The target was the MsrB domain of peptide methionine sulfoxide reductase MsrA/MsrB from Helicobacter pylori.

Target sequence: DEVLKKKLTKLQYEVTQNKHTEKPFENEYYNKEEEGIYVDITTGEPLFSSADKYDSGCGWPSFSKPINKDVVKYEDDESLNRKRIEVLSRIGKAHLGHVFNDGPKELGGLRYCINSAALRFIPL

Starting nanobody, numbered sequentially: QLQLVESGGGLVQAGGSLRLSCTASGSIIPVGWFRQGPGKEREFVAYIDWYDGSIYYADSVKGRFTISRDNAKNTLYLQMNSLKSEDTAVYYCAARPRDRIYGLVWGKGTRVTVSS

This is the structural model for those sequences.
């Protein structure tokens, strides 16, 4: 925890450790199209691939699935008068964002709406 | 036919107010305002999350602009108070499909000019 405070910016810490949501359309990766992978900013664990990223229009980076089903964990979240499913990284237990069932059917129907501040991009 | 119709732009003195409107066809939901100033990239202004209704503002407009939506009219508003010359831009409405998230549909924009 002390190591994370020194390693991470305040925004990265607040998002991953305190479940804050960064601003839509003013975050690093919401419109990024470069090929590569997105890793957990806290541990470096690969979480998402650019191949699964799509433009949802929601203001945060959106993915149809994680890079591997086992790299994320899920918890119920009712903090905004609606039931949402929180997504956390397996190893770092970092808050990443939420998953919704309103994604494109041709991509499996899921939308992983993930904070950019929880991720670091590694180009191919 | 999907359409977004923005209105309410015009010329206003610094310190003044304008109210922008954006009406969408029934198949899409207006969710946000963006703007593009002279020689600048399009930037975020205000957004209402369609899923939970959360409202977000760019720091440059917070406290001065208010976004709201009239669901019965499928219309999004932007009340702009205490206007500054830096607010001069073409203002664009953005909308999303009602049943699925598939990117944004953009209007043609309405021009706002703030004179000093």
């Amino acid at each position: 925890d002390e190591v994370l405070k020194k390693k991470l910016t305040k925004l990265q810490y607040e998002v991953t450790q305190n479940k804050h949501t960064e601003k839509p359309f003013e975050n690093e990766y919401y419109n990024k199209e470069e090929e590569g992978i997105y890793v957990d900013i806290t541990t470096g664990e690969p979480l998402f691939s650019s191949a699964d990223k799509y433009d949802s229009g929601c203001g945060w980076p959106s993915f149809s699935k994680p890079i591997n089903k086992d790299v994320v964990k899920y918890e119920d979240d009712e903090s905004l008068n609606r039931k949402r499913i929180e997504v956390l990284s397996r190893i770092g237990k970092a808050h990443l964002g939420h998953v919704f069932n309103d994604g494109p059917k041709e991509l499996g129907g899921l939308r992983y709406c993930i904070n950019s501040a929880a991720l670091r991009f590694i180009p191919l | 036919q999907l359409q977004l119709v923005e209105s309410g732009g015009g010329l206003v003195q610094a310190g003044g107010s304008l109210r922008l409107s954006c009406t969408a066809s029934g198949s899409i939901i207006p969710v946000g305002w963006f703007r593009q100033g002279p020689g600048k990239e399009r930037e975020f202004v205000a957004y209402i999350d369609w899923y939970d209704g959360s409202i977000y503002y760019a720091d440059s407009v917070k406290g001065r602009f208010t976004i709201s939506r009239d669901n019965a009219k499928n219309t999004l508003y932007l009340q702009m108070n205490s206007l500054k010359s830096e607010d001069t831009a073409v203002y664009y409405c953005a909308a999303r499909p009602r049943d699925r998230i598939y990117g944004l549909v953009w209007g043609k924009g309405t021009r706002v000019t703030v004179s000093s």

All structures and outcomes described here were computed, and none was measured.

Computationally, the binder carrying L to V at position 104 bound comparably to the starting design, which was kept. This CDR3 leucine had rested against target F25 and G57, whereas the shorter valine only grazed D55 and G57. The pose shifted and brought binder P30 against target G57 and C58, perhaps compensating.

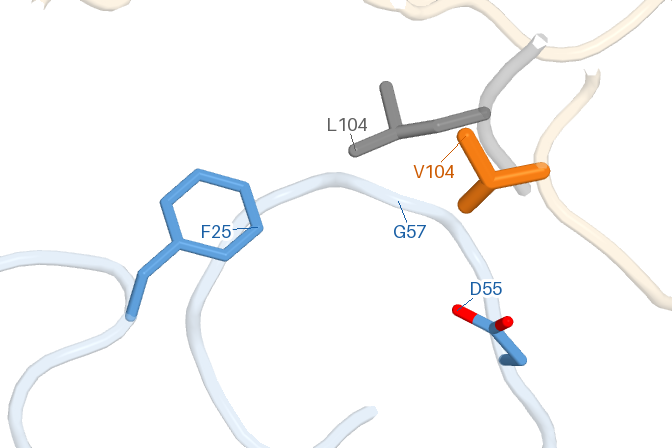
L to V at position 104, with the old side chain in gray, the new one in orange and target F25, D55 and G57 in blue. Dashes in these pictures mark polar contacts in a single prediction; the discussion ignores those that don't recur across predictions.

In this binder, Y to Q at position 51 together with G to H at position 103 greatly reduced predicted binding. Y51, in CDR2, had lain against target R82 and F100, while binder G103 shared a backbone hydrogen bond with target S56. The double mutant could not be placed reliably, and neither mutation could be blamed alone.

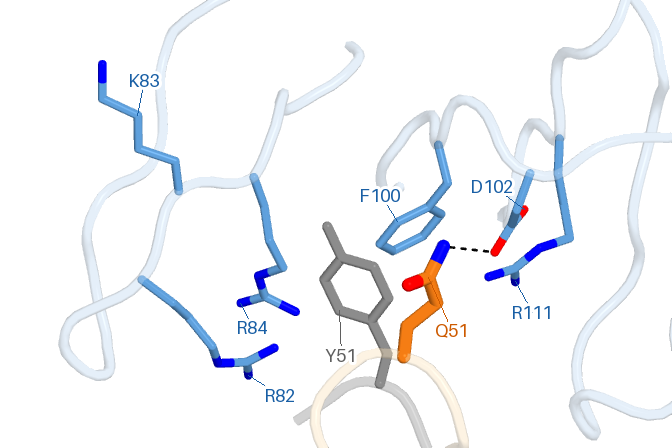
Y to Q at position 51, near target R82, R84 and F100.

Y to F at position 56, just beyond CDR2, was expected to leave the complex about as stable, and was not adopted. Both rings nestled against target P24 and W60, suggesting that the hydroxyl was dispensable.

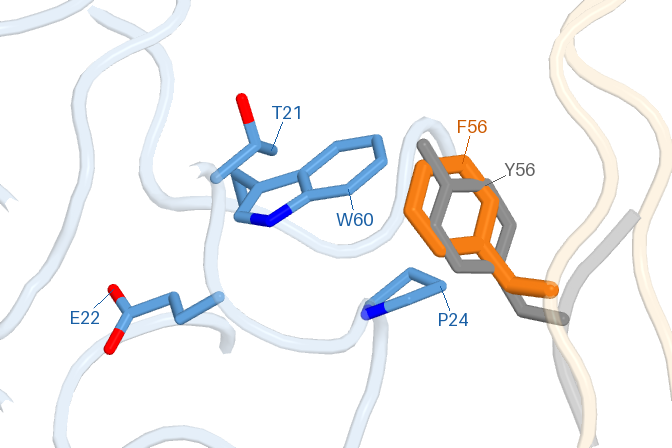
Y to F at position 56, beside target P24 and W60.

Carrying Y to W at position 51, the binder was predicted to attach slightly less firmly. The indole still met target R82 and F100 and added a hydrogen bond to D102, but the backbone bond to R82 disappeared. The larger ring apparently offered no net benefit.

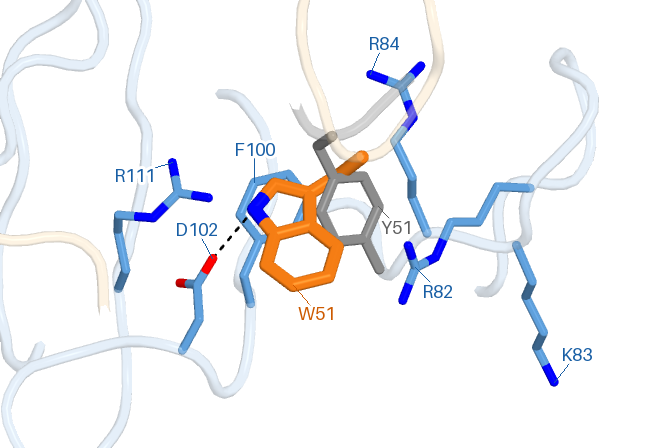
Y to W at position 51, with target R82, F100 and D102.

Judged against the best design so far, D to M at position 49 conferred diminished binding in the model. This CDR2 aspartate had only brushed target W60, so its contacts did not explain why methionine left the pose uncertain.

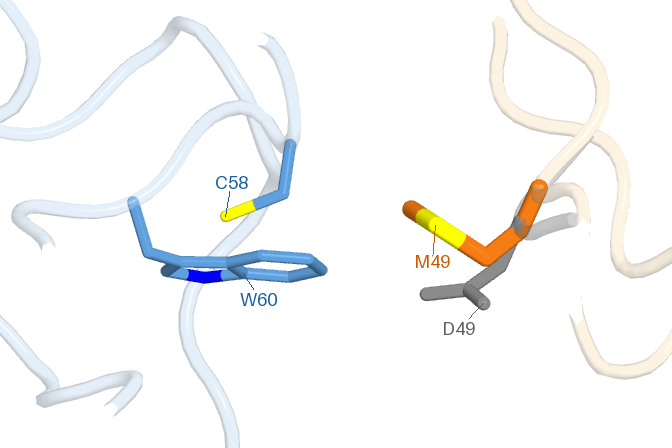
D to M at position 49, near target C58 and W60.

Introducing Y to G at position 51 roughly preserved predicted affinity, and the tyrosine stayed. Glycine gave up the ring's packing but kept the backbone hydrogen bond to target R82, and binder D52 gained another to that residue. Taken with the tryptophan result, this suggested that the backbone mattered more here than the side chain.

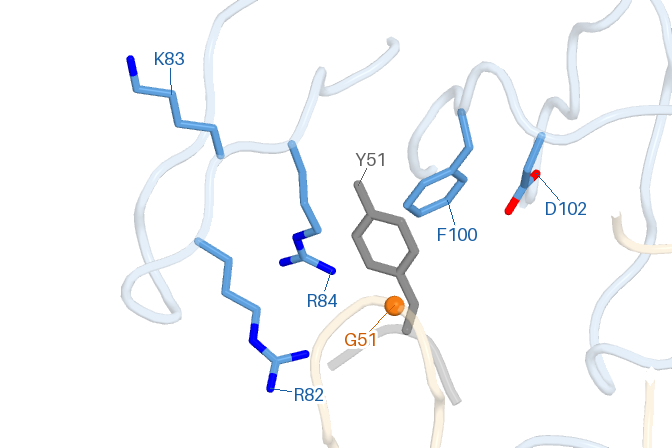
Y to G at position 51, with target R82, K83 and F100.

Computationally, the binder carrying Y to L at position 56 bound far less favorably than the best design so far. The fit against target P24 and W60 gave way to an unreliable pose. Since phenylalanine had been tolerated, these two target rings probably needed a flat aromatic partner, which branched leucine could not supply.

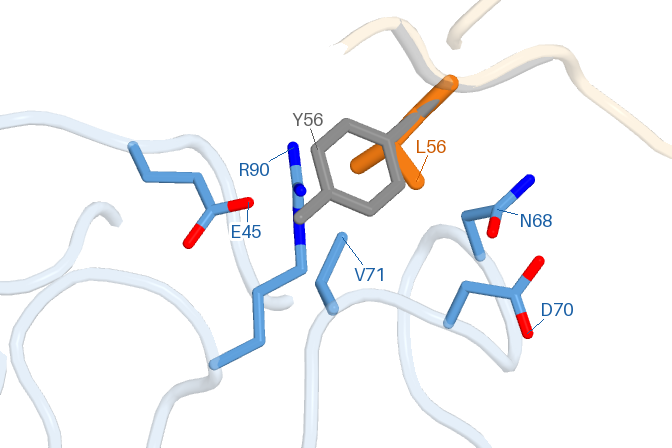
Y to L at position 56, with the old binder overlaid on the new pose near target E45, N68 and R90.

In this binder, R to D at position 100 sharply reduced modelled binding and left no dependable pose. The CDR3 arginine had hydrogen-bonded to the backbone of target N101 and G103, despite the like charge of K105 nearby. Aspartate, short and unable to donate such bonds, also brought negative charge toward target D102, a possible source of repulsion.

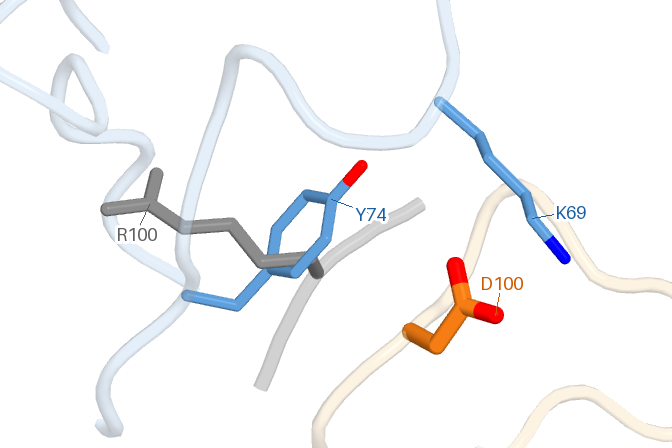
R to D at position 100, with the old binder overlaid on the new pose near target K69 and Y74.

Y to F at position 102 was expected to leave the strength of the complex essentially unchanged, and was set aside. The CDR3 ring traded target P104 for Y54, apparently an even exchange of packing partners.

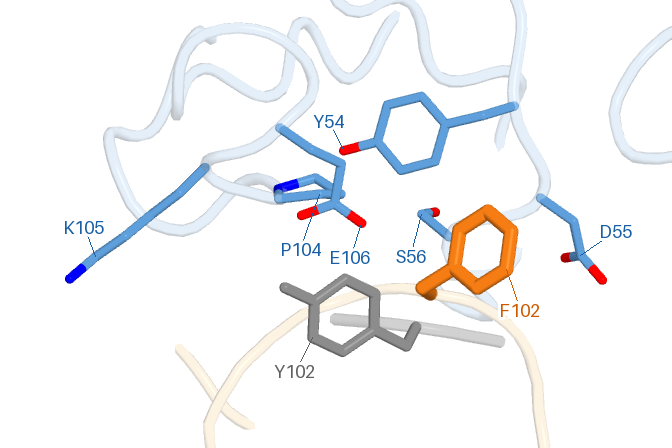
Y to F at position 102, with target Y54, P104 and E106.

Carrying G to N at position 103, the binder was predicted to attach with about equal firmness, so glycine remained. Asparagine lost the backbone bond to target S56 and scarcely reached D55. Binder Y102, however, picked up a hydrogen bond to the target S56 backbone, which may have covered the loss.

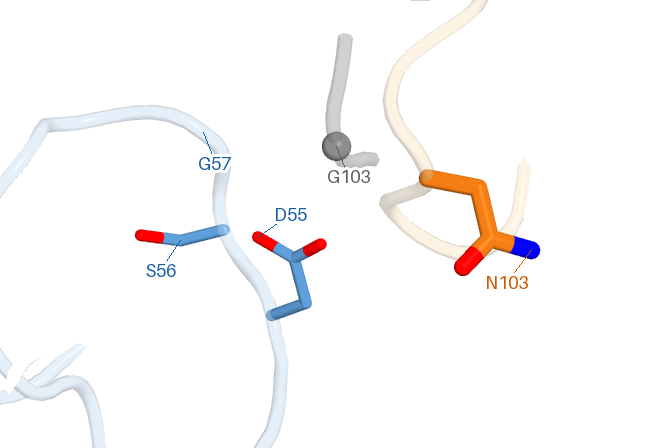
G to N at position 103, beside target D55, S56 and G57.

Judged against the best design so far, Y to I at position 47 conferred much weaker computed binding. At the edge of CDR2, the tyrosine had touched target P24, F25 and W60 and hydrogen-bonded to the C58 backbone. Isoleucine offered neither ring nor hydroxyl, a likely reason that no convincing pose emerged.

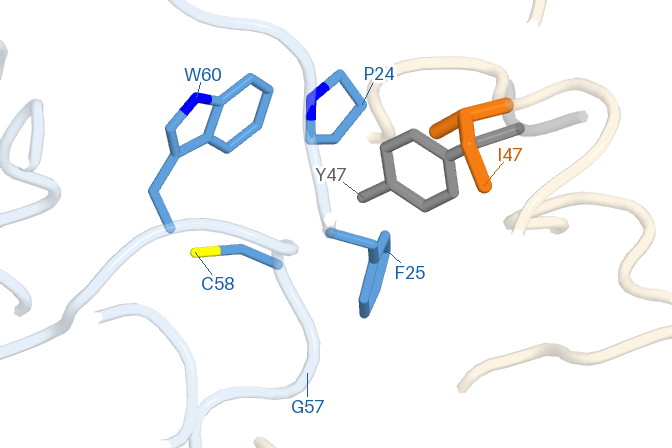
Y to I at position 47, among target P24, F25, C58 and W60.

Introducing G to S at position 103 lowered predicted affinity. Glycine had bonded to the target S56 backbone, whereas the serine variant had no well-defined placement. Bulk alone was a poor explanation, because the larger asparagine had been accommodated.

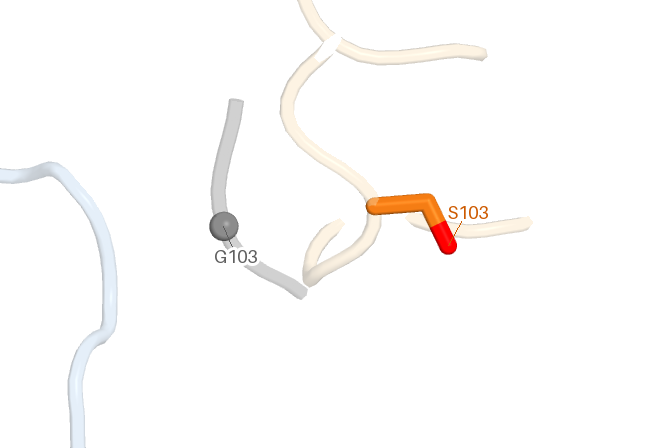
G to S at position 103, with the old binder overlaid on the new pose.

Computationally, the binder carrying W to P at position 50 and Y to R at position 102 bound more favorably than the starting design and became the best design so far. Proline gave up the tryptophan's faint contacts with target D102 and R111, while arginine stayed against P104. Binder I101 gained packing and a backbone bond with target D102, and binder R96 reached target G57. This step could not apportion credit between the mutations.

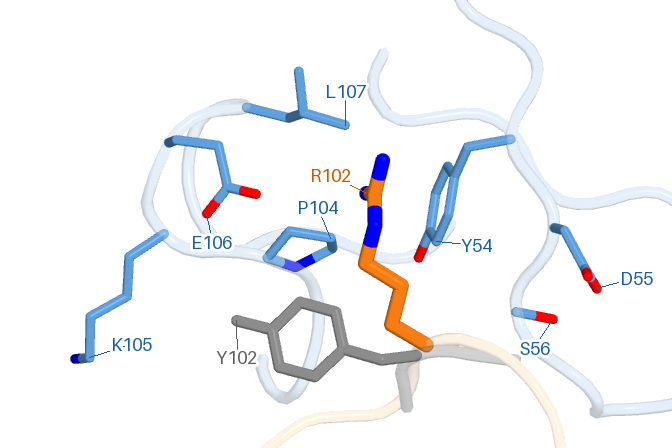
Y to R at position 102, near target Y54, P104 and E106.

In this new binder, P to D at position 97 with R to Y at position 102 reduced predicted binding, and both were dropped. Neither residue at CDR3 position 97 steadily touched the target. Tyrosine lay against target Y54 and P104, while binder R96 left target G57. Losing either the proline's rigidity or the arginine's charge could have been responsible.

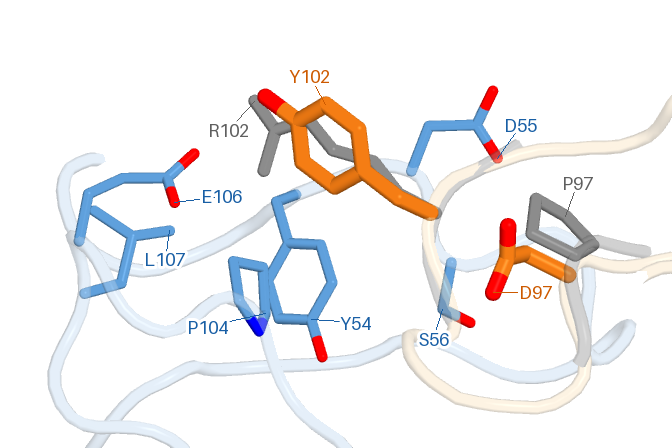
R to Y at position 102 and P to D at position 97, with target Y54, P104 and E106.

I to P at position 101 was expected to strengthen the complex, and was carried forward. Proline lost the backbone bond to target D102 but retained packing against S56, D102 and R111 and added C58. The neighboring binder R102 gained contact with target Y54 and a backbone bond to S56. The proline ring may have held CDR3 in a shape suited to these target loops.

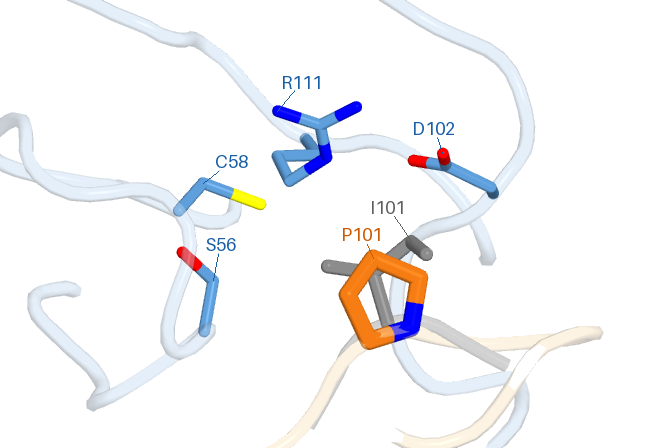
I to P at position 101, among target S56, C58, D102 and R111.

Carrying G to N at position 103, this binder was predicted to attach far less firmly. Asparagine touched and hydrogen-bonded to target D55, but glycine's backbone pairing with D55 and S56 was gone. Binder R102 also lost target Y54, P104 and a salt bridge to E106. A mutation tolerated earlier had become costly, perhaps because the altered loop was less able to adjust.

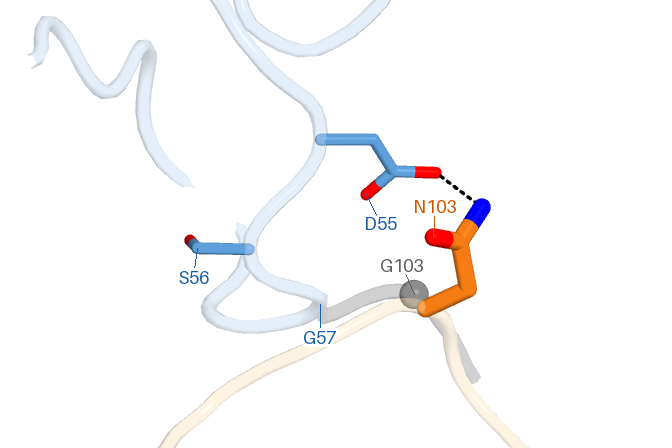
G to N at position 103, with target D55, S56 and G57.

Judged against the best design so far, R to S at position 102 conferred diminished binding in the model. Serine made backbone bonds to target S56 and G57, but lacked arginine's packing against Y54 and P104 and its salt bridge to E106. Binder G103 lost its backbone bonds to the target as well. A long, positive side chain therefore seemed valuable here.

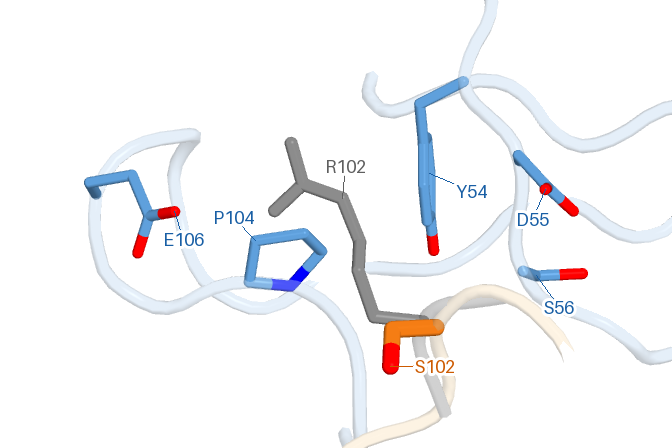
R to S at position 102, near target Y54, S56, P104 and E106.

Introducing P to W at position 50 slightly raised predicted affinity, and this reversion was kept. Where proline had made no lasting contact, tryptophan settled against target G57, C58 and R111 and hydrogen-bonded to D102. CDR3 gave up contacts with target C58 and Y54, possibly limiting the gain. The result suggested that arginine at position 102 had driven the earlier paired improvement, although the loop had since changed.

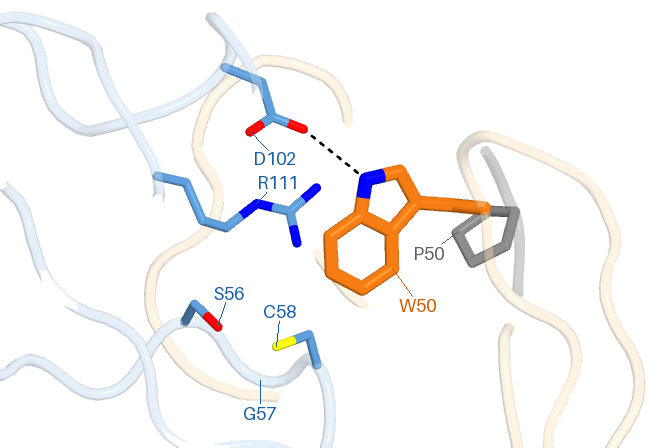
P to W at position 50, with target G57, C58, D102 and R111.

Computationally, the binder carrying D to W at position 52 bound far less favorably than the best design so far and could not be positioned with confidence. The CDR2 aspartate had touched target L80 and formed a salt bridge with R84. Lost charge, added bulk or both could have caused the decline.

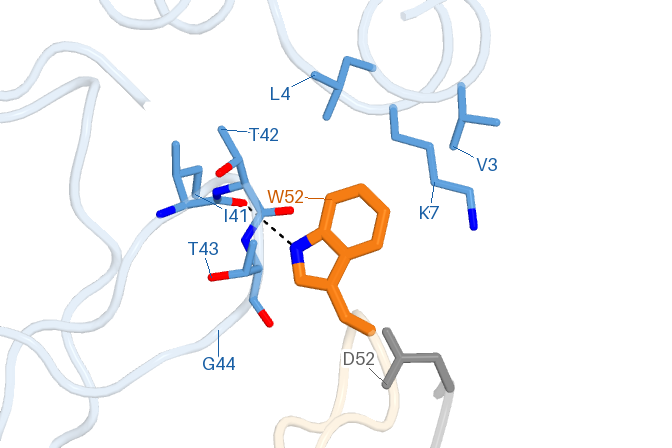
D to W at position 52, with the old binder overlaid on the new pose near target L4, K7 and T42.

The best design overall carried two mutations, I to P at position 101 and Y to R at position 102. It was predicted to bind far better than the start, with moderate confidence in the modelled interface.

Final sequence: QLQLVESGGGLVQAGGSLRLSCTASGSIIPVGWFRQGPGKEREFVAYIDWYDGSIYYADSVKGRFTISRDNAKNTLYLQMNSLKSEDTAVYYCAARPRDRPRGLVWGKGTRVTVSS

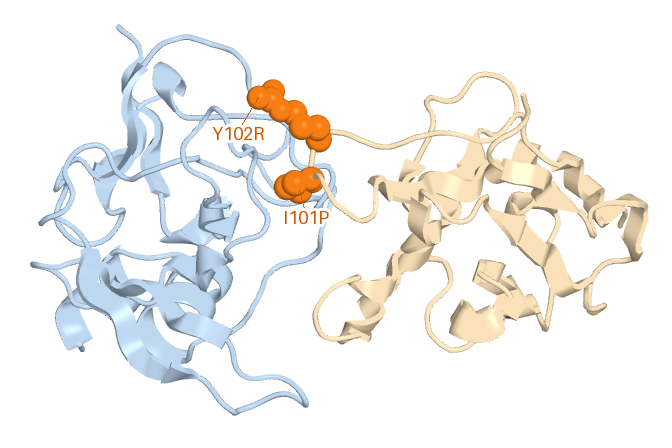
The final complex, with the target in pale blue, the binder in pale orange and side chains that differ from the start as orange spheres.

The predictions favored an aromatic surface against target P24, F25 and W60, with tyrosine at binder position 47 and tyrosine or phenylalanine at 56. Binder F34, F44 and the salt bridge from D59 to target K23 completed this region but went untested. In CDR2, they favored aspartate at 49, aspartate at 52 opposite target R84 and, slightly, tryptophan at 50, while position 51 seemed to contribute mainly its backbone. In CDR3, they favored arginine at 100, rigid proline at 101, arginine at 102 reaching target P104 and E106, and glycine at 103 against the target backbone near D55. Either leucine or valine served at 104 in the starting design. The changes to avoid, by the same predictions, were branched aliphatic residues at 47 and 56, methionine at 49, a bulky neutral residue at 52, charge reversal at 100, a short side chain at 102 and replacement of glycine at 103, especially once P101 and R102 were in place.